Nanobody substitutions against adenylate kinase

The starting design is a nanobody modelled against adenylate kinase from a Candidatus Magasanikbacteria bacterium. Every structure here, and every gain, loss or neutral effect, is a computational estimate rather than a measurement.

Target: MKDIVILLGVPGSGKGTQAQNLINKFGYCHISTGNLLRELEKKQHLTELEKAELEKMHNGMLVSDEFIYTLVFDAILACVNQKGKVILDGAIRTLEQAKRYHDFFVTNNIVEHISAVELHIPDTVIEERLRIRIESGEGRDDDKDPEAIKHRILLQGNTALAPIVDFYKQKGLLQSVDGTQSIGSVFTLLCDAIR

Starting nanobody: QVKLQQSGGGLVQPGGSLRLSCAASESISSFYAMGWYRQAPGNQRELVATIFIGGIIVYADSVKGRFTISRDNAKNTVYLQMNNLEPGDTAVYYCNLYALGYIDKDLDYWGQGTQVTVSS

This is the structural model for those sequences.
Amino acid sequence: MKDIVILLGVPGSGKGTQAQNLINKFGYCHISTGNLLRELEKKQHLTELEKAELEKMHNGMLVSDEFIYTLVFDAILACVNQKGKVILDGAIRTLEQAKRYHDFFVTNNIVEHISAVELHIPDTVIEERLRIRIESGEGRDDDKDPEAIKHRILLQGNTALAPIVDFYKQKGLLQSVDGTQSIGSVFTLLCDAIR
Amino acid sequence: QVKLQQSGGGLVQPGGSLRLSCAASESISSFYAMGWYRQAPGNQRELVATIFIGGIIVYADSVKGRFTISRDNAKNTVYLQMNNLEPGDTAVYYCNLYALGYIDKDLDYWGQGTQVTVSS
Repeated sequence: MKDIVILLGVPGSGKGTQAQNLINKFGYCHISTGNLLRELEKKQHLTELEKAELEKMHNGMLVSDEFIYTLVFDAILACVNQKGKVILDGAIRTLEQAKRYHDFFVTNNIVEHISAVELHIPDTVIEERLRIRIESGEGRDDDKDPEAIKHRILLQGNTALAPIVDFYKQKGLLQSVDGTQSIGSVFTLLCDAIR
Repeated sequence: QVKLQQSGGGLVQPGGSLRLSCAASESISSFYAMGWYRQAPGNQRELVATIFIGGIIVYADSVKGRFTISRDNAKNTVYLQMNNLEPGDTAVYYCNLYALGYIDKDLDYWGQGTQVTVSS
């Protein structure tokens, strides 16, 4: 299994489910920006920078990208230095982030241990899966308006993901997995892709 | 909280032009996507144009070739240049700035709305 898995997927691709399956079977360190920020909020002795960035977040303001990179890079190194395997989930959401993380991997001589895996579904499948979640009462609050679904597909769908996918494809690091299959079948394909 | 101030709407003759502006209280260089939506009475709000942080631009088919979205990062402003306006362009126009969230949900910021009326 690859030591570093960059998990890419649009809403409705099952990315979270598959990340959890990899953690359960192979013991990957799950590195997500949300979890790192939640753990930071629990810390008793925050630096002045940490306090300021958390305050911005609580006031609905943007947290700086450089602060996020510091948190994530430290978490990656902590896992790798203990011979652990890493899943990056939700940390790379723009082309600029993909480039910045790649520079980090090159600088730390770990690029040979990376696989980027796209759990691919068509936009029509995104819309169908998000609608089903809303009808079941499990959808996000901001997805309840029908135009909110179209807005989310625009912002987070395949058009938005394409530059990141293309970046990893050009680097020879990309594996694409058919995310339309059952959870078990997708997991089998995912494991084969990161072998 | 990021605040958006819209300007530039109004009444215009068919074939005329307007430019809408949306000024943000915070740097727009960090927003993932910036765009314009419109809503006519009795209709759902629809996409007009979006520009992504990486430079990709998406237009609604109904406005392609007539409307141009742009941004000025130094002024923290997003623009919509609307040319060759038609009565069907009459709507309230909303700017949207979208940032990727890190806990629980993404951050959507909407302007107050600007009326554009194209006289028939």

Numbering is sequential along each chain, not by an antibody scheme. The nanobody's CDR3 runs across the target, with Tyr102 and Ile103 against target Leu37, Asp104 paired with target Arg38, and Asp106 paired with target Arg93 and Arg140. Its CDR2 and framework meet a helical stretch between target Glu147 and Pro163, while CDR1 touches target Leu62 and Thr94. Each variant is compared with the parent sequence, the best design up to that point.

1. F31Y, in CDR1, is predicted to leave binding about the same. Either ring rests against target Leu62. Elsewhere, binder Leu107 gains contact with target Gly60 and Met61, while salt bridges to target Arg38 and Arg93 disappear. The parent sequence stays.

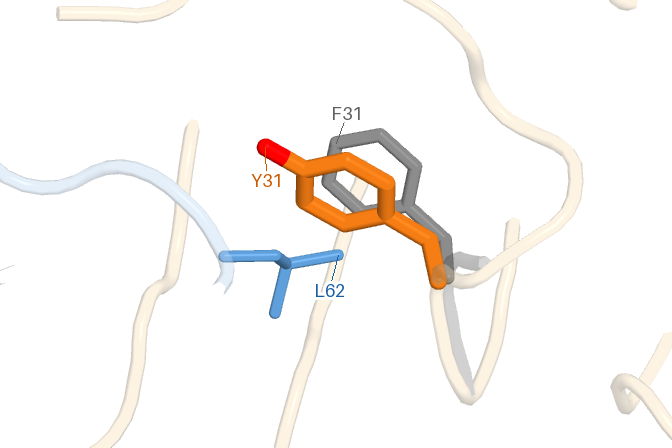
F31Y beside target Leu62, with the old side chain gray, the new one orange and target residues blue. Dashes in these pictures mark polar contacts in a single prediction; some don't hold up in repeat predictions, and the text doesn't count them.

2. For Y32W, in CDR1, the predicted effect is strongly negative. Tyr32 lies against target Thr94, whereas the variant cannot be placed reliably. The larger indole may not fit, and the substitution is dropped.

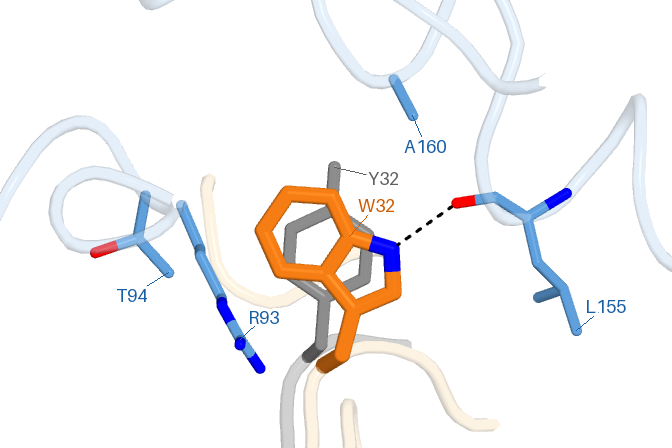
Y32W with target Arg93, Thr94, Leu155 and Ala160.

3. D106W, in CDR3, has an essentially neutral predicted effect. Asp106's salt bridges to target Arg93 and Arg140 and hydrogen bond to Gln156 give way to tryptophan contacts with target Arg140, Asp142, Arg152 and Gln156, including a hydrogen bond to Asp142. The broad ring may offset the lost charge pairing. Asp106 stays.

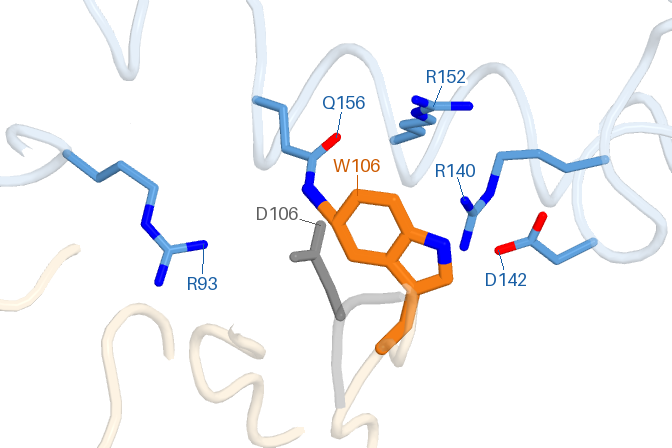
D106W with target Arg93, Arg140, Asp142, Arg152 and Gln156.

4. T50G, in CDR2, is predicted to impair binding severely. Thr50 only grazes target Leu154, and the variant has no dependable pose. So light a contact does not explain the loss, though glycine may loosen the strand supporting CDR2. Thr50 is retained.

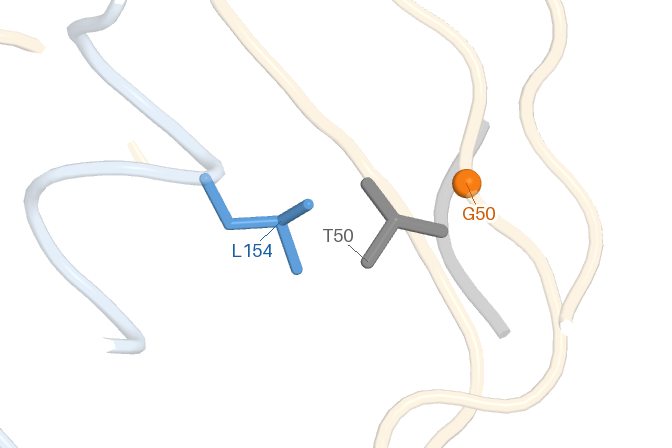
T50G beside target Leu154.

5. With F52Y, in CDR2, the predicted effect is negative. Phe52 sits on target Leu154 and Leu155, while the variant's placement is uncertain. A hydroxyl plausibly suits this nonpolar patch poorly, and the parent sequence stands.

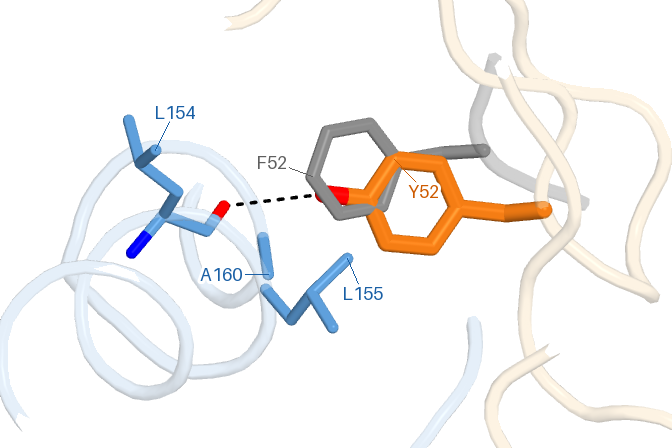
F52Y with target Leu154, Leu155 and Ala160.

6. Y98W, in CDR3, is predicted to impair binding. Tyr98 leans on target Leu155 and hydrogen-bonds to Gln156. The variant yields no trustworthy pose, but tryptophan probably cannot reproduce that combination of ring and hydroxyl. It is discarded.

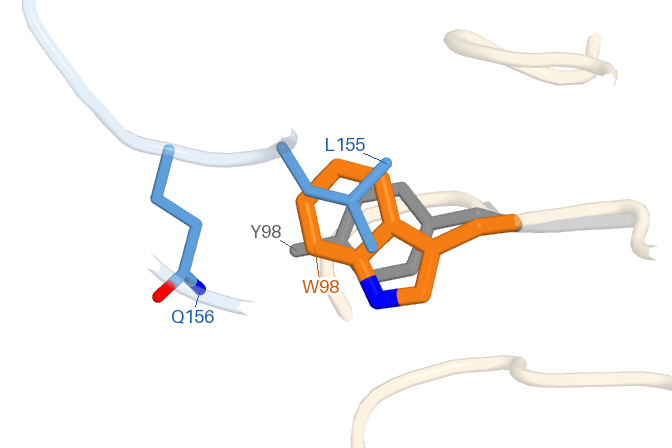
Y98W with target Leu155 and Gln156.

7. The predicted effect of Y102E, in CDR3, is negative. Tyr102 contacts target Thr33, Leu37 and Ile68 and makes a backbone hydrogen bond with Gly34. The variant's position is unresolved, though a charge in these largely nonpolar surroundings could be costly. It is not kept.

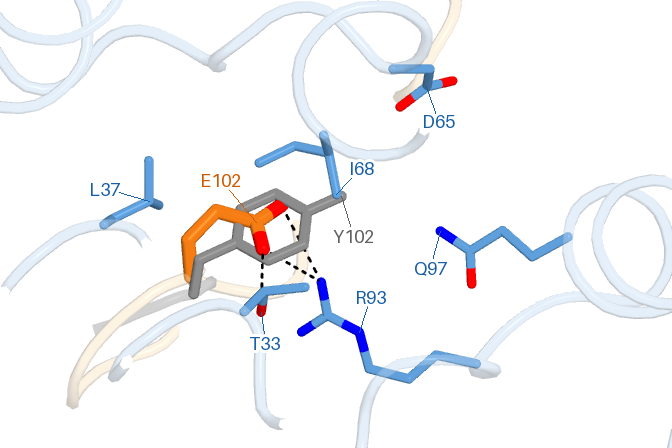
Y102E with target Thr33, Leu37, Asp65 and Ile68.

8. Y102S is predicted to improve binding. Serine only brushes target Thr33, Gly34, Leu37 and Val63, and the binder loses Gly101's backbone hydrogen bond to target Arg93 and Asp106's salt bridge to Arg140. The contacts do not explain the gain; perhaps a small, uncharged residue lets the loop settle more easily. This variant becomes the parent sequence.

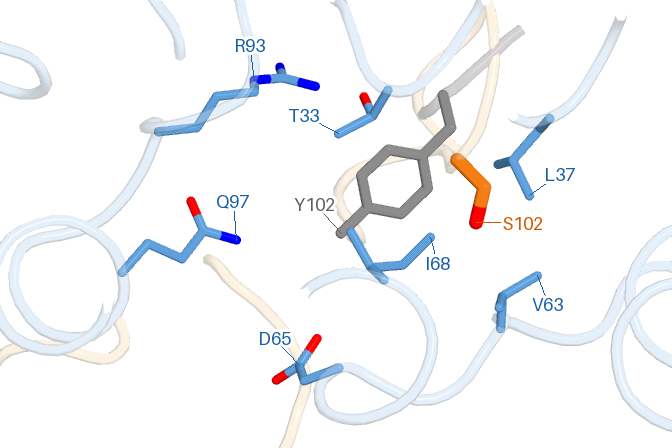
Y102S with target Thr33, Leu37, Val63 and Ile68.

9. For Y98F, the predicted effect is negative. The ring still meets target Leu155, but the hydrogen bond to Gln156 goes with the hydroxyl, a likely cause. Binder Gly101 regains its bond to target Arg93, while binder Gln44 leaves target Glu147. Tyr98 stays.

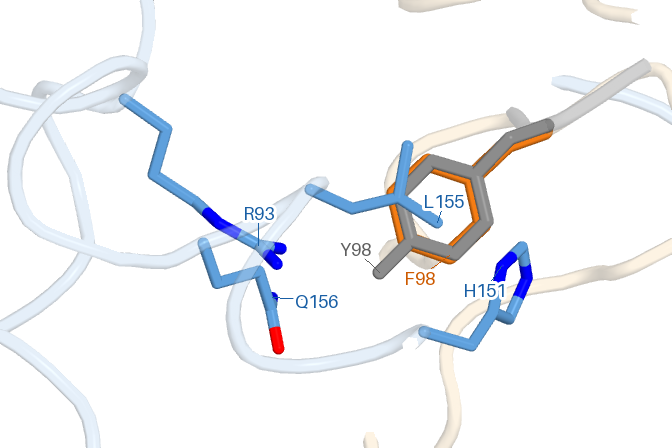
Y98F with target Arg93, His151, Leu155 and Gln156.

10. G54S, in CDR2, has a positive predicted effect. Glycine makes no consistent contact, whereas serine reaches target Pro163, apparently extending the interface with little added bulk. Ser54 joins Ser102 in the parent sequence.

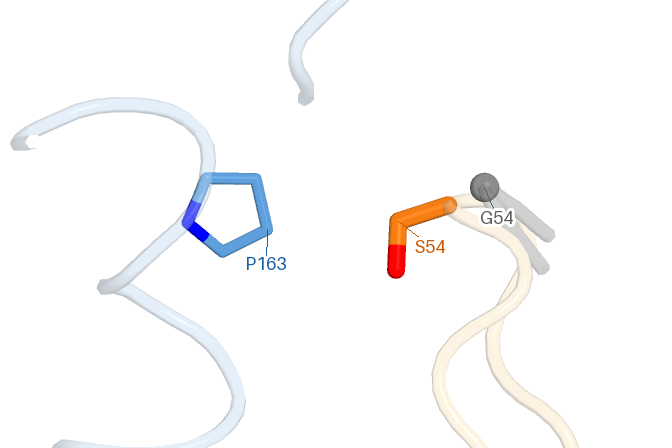
G54S beside target Pro163.

11. D106E is predicted to impair binding sharply. The longer acid keeps the hydrogen bond to target Gln156, but pairs with Arg140 instead of Arg93 and approaches the negatively charged Asp142. Since tryptophan was tolerated here in an earlier parent, charge repulsion is a likelier cause than size or the lost Arg93 bridge alone. Asp106 is retained.

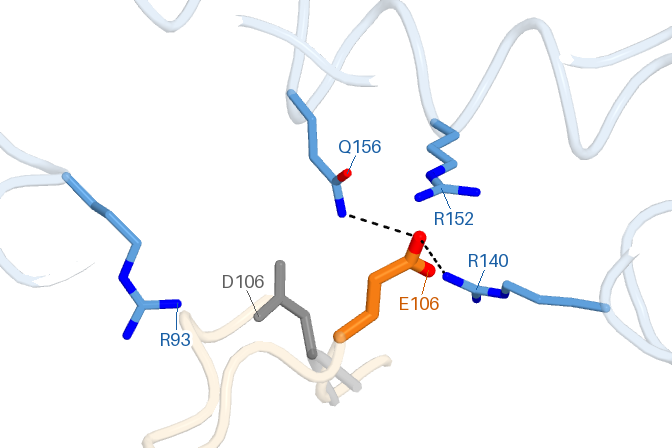
D106E with target Arg93, Arg140, Arg152 and Gln156.

12. Y98F, now on the parent sequence carrying Ser54, is predicted to impair binding. Phenylalanine touches target Leu155 and Gln156 but lacks tyrosine's hydrogen bond. Added backbone bonds from binder Gly101 to target Arg93 and binder Asp104 to target Arg140 evidently do not compensate, and the variant is dropped.

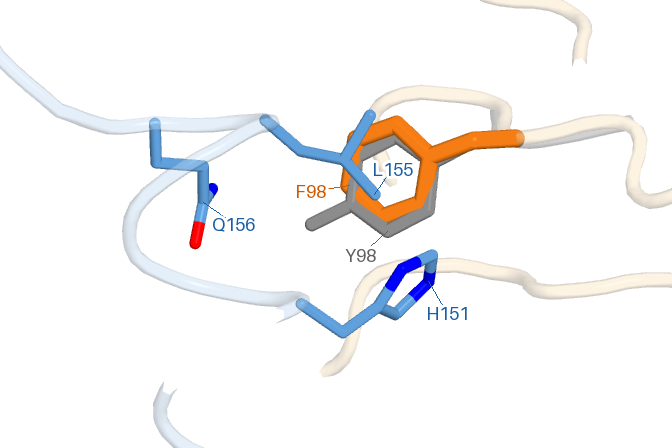
Y98F with target His151, Leu155 and Gln156.

13. With L100I, in CDR3, the predicted effect is negative. Both isomers lie against target Arg93, so the contacts offer no explanation. Branching closer to the backbone may suit the loop less well. Leu100 remains.

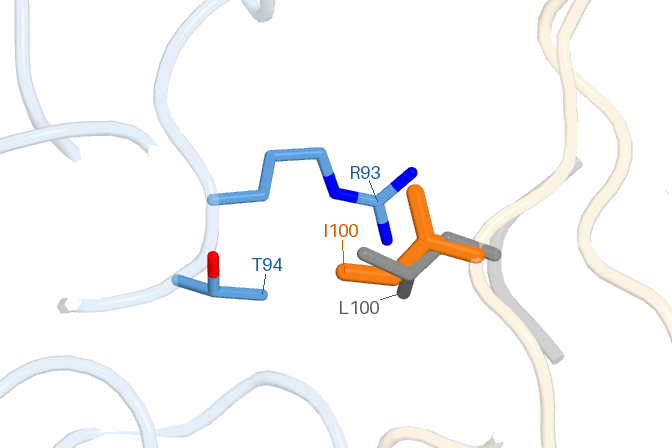
L100I with target Arg93 and Thr94.

14. Y32F is predicted to improve binding. In the current parent, Tyr32 touches target Thr94 and Ala160 and hydrogen-bonds to the Ala160 backbone. Phenylalanine gives up that bond but keeps both contacts, and binder Phe52 gains target Thr159. Together with Y32W, this suggests a tight space favoring a smaller ring. Phe32 enters the parent sequence.

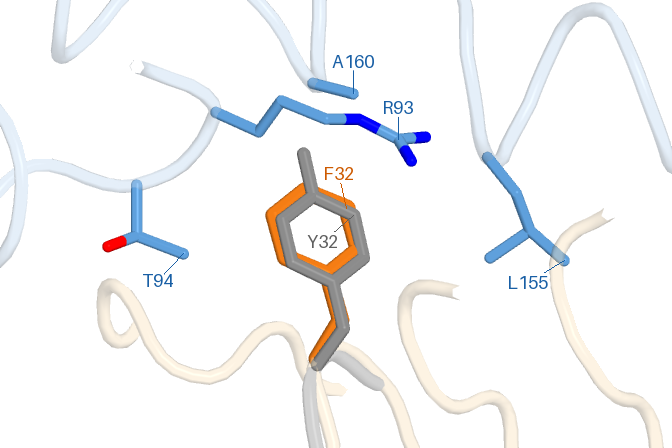
Y32F with target Arg93, Thr94, Leu155 and Ala160.

15. On the parent sequence carrying Phe32, Y98F has a negative predicted effect. Again the ring stays on target Leu155, the Gln156 hydrogen bond disappears, and binder Gly101 bonds to target Arg93. The repeated pattern points to the hydroxyl's value, and Tyr98 is kept.

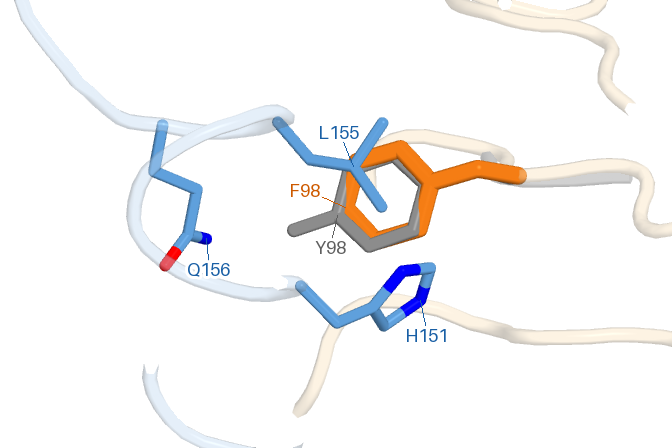
Y98F with target His151, Leu155 and Gln156.

16. L100W is predicted to impair binding. Tryptophan keeps leucine's contact with target Arg93 and adds Gln156, but its neighbors rearrange. Binder Asp106 switches from target Arg93 to Arg140, and binder contacts with target Thr159 and His151 are lost as others form with Thr94 and Met57. As with isoleucine, leucine's shape seems to fit better, so the parent sequence stands.

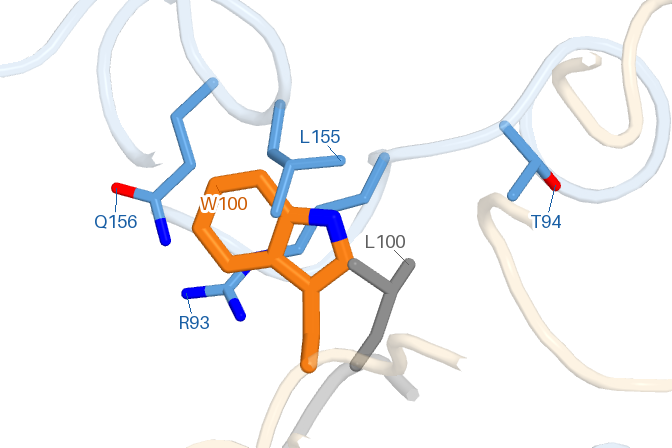
L100W with target Arg93, Thr94, Leu155 and Gln156.

The best design carries Y32F, G54S and Y102S. It is predicted to bind far better than the starting design, and its interface is modelled with confidence.

Final nanobody: QVKLQQSGGGLVQPGGSLRLSCAASESISSFFAMGWYRQAPGNQRELVATIFISGIIVYADSVKGRFTISRDNAKNTVYLQMNNLEPGDTAVYYCNLYALGSIDKDLDYWGQGTQVTVSS

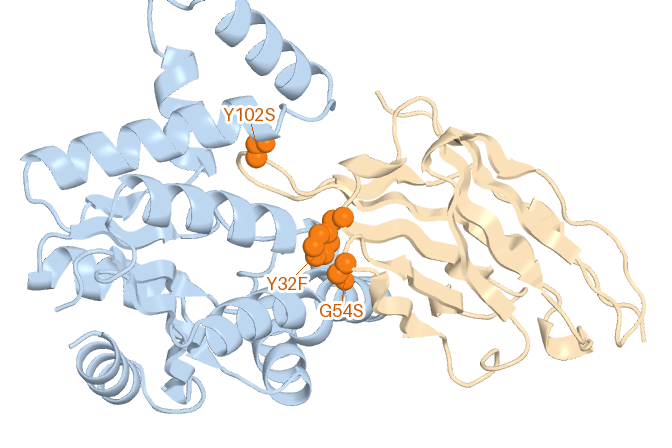
The final complex, with the target pale blue, the binder pale orange and side chains that differ from the start as orange spheres.

Against this target, the predictions favor close, mostly nonpolar coverage of the stretch from Leu154 to Pro163. Binder Phe52 covers target Leu154, Leu155, Thr159 and Ala160, with Thr50 beside Leu154, Phe32 against Thr94 and Ala160, and a small Ser54 at Pro163. Framework Tyr37 and CDR3 Asp108 hydrogen-bond to target His151, though neither was varied.

In CDR3, the predictions favor tyrosine at 98 for its hydrogen bond to target Gln156, leucine at 100 against Arg93, and a small, neutral serine at 102, whose backbone bonds to Gly34 in the final model. Aspartate at 106 pairs with target Arg93, although tryptophan fared similarly in the starting design. Binder Ile103 and Asp104, also unvaried, supply nonpolar contact with target Leu37 and Met57 and a salt bridge to Arg38.

The models argue against tryptophan at binder positions 32, 98 and 100, isoleucine at 100, glycine at 50, and glutamate at 102 or 106. They judge hydroxyls site by site, favoring one on the ring at 98 but not at 32 or 52.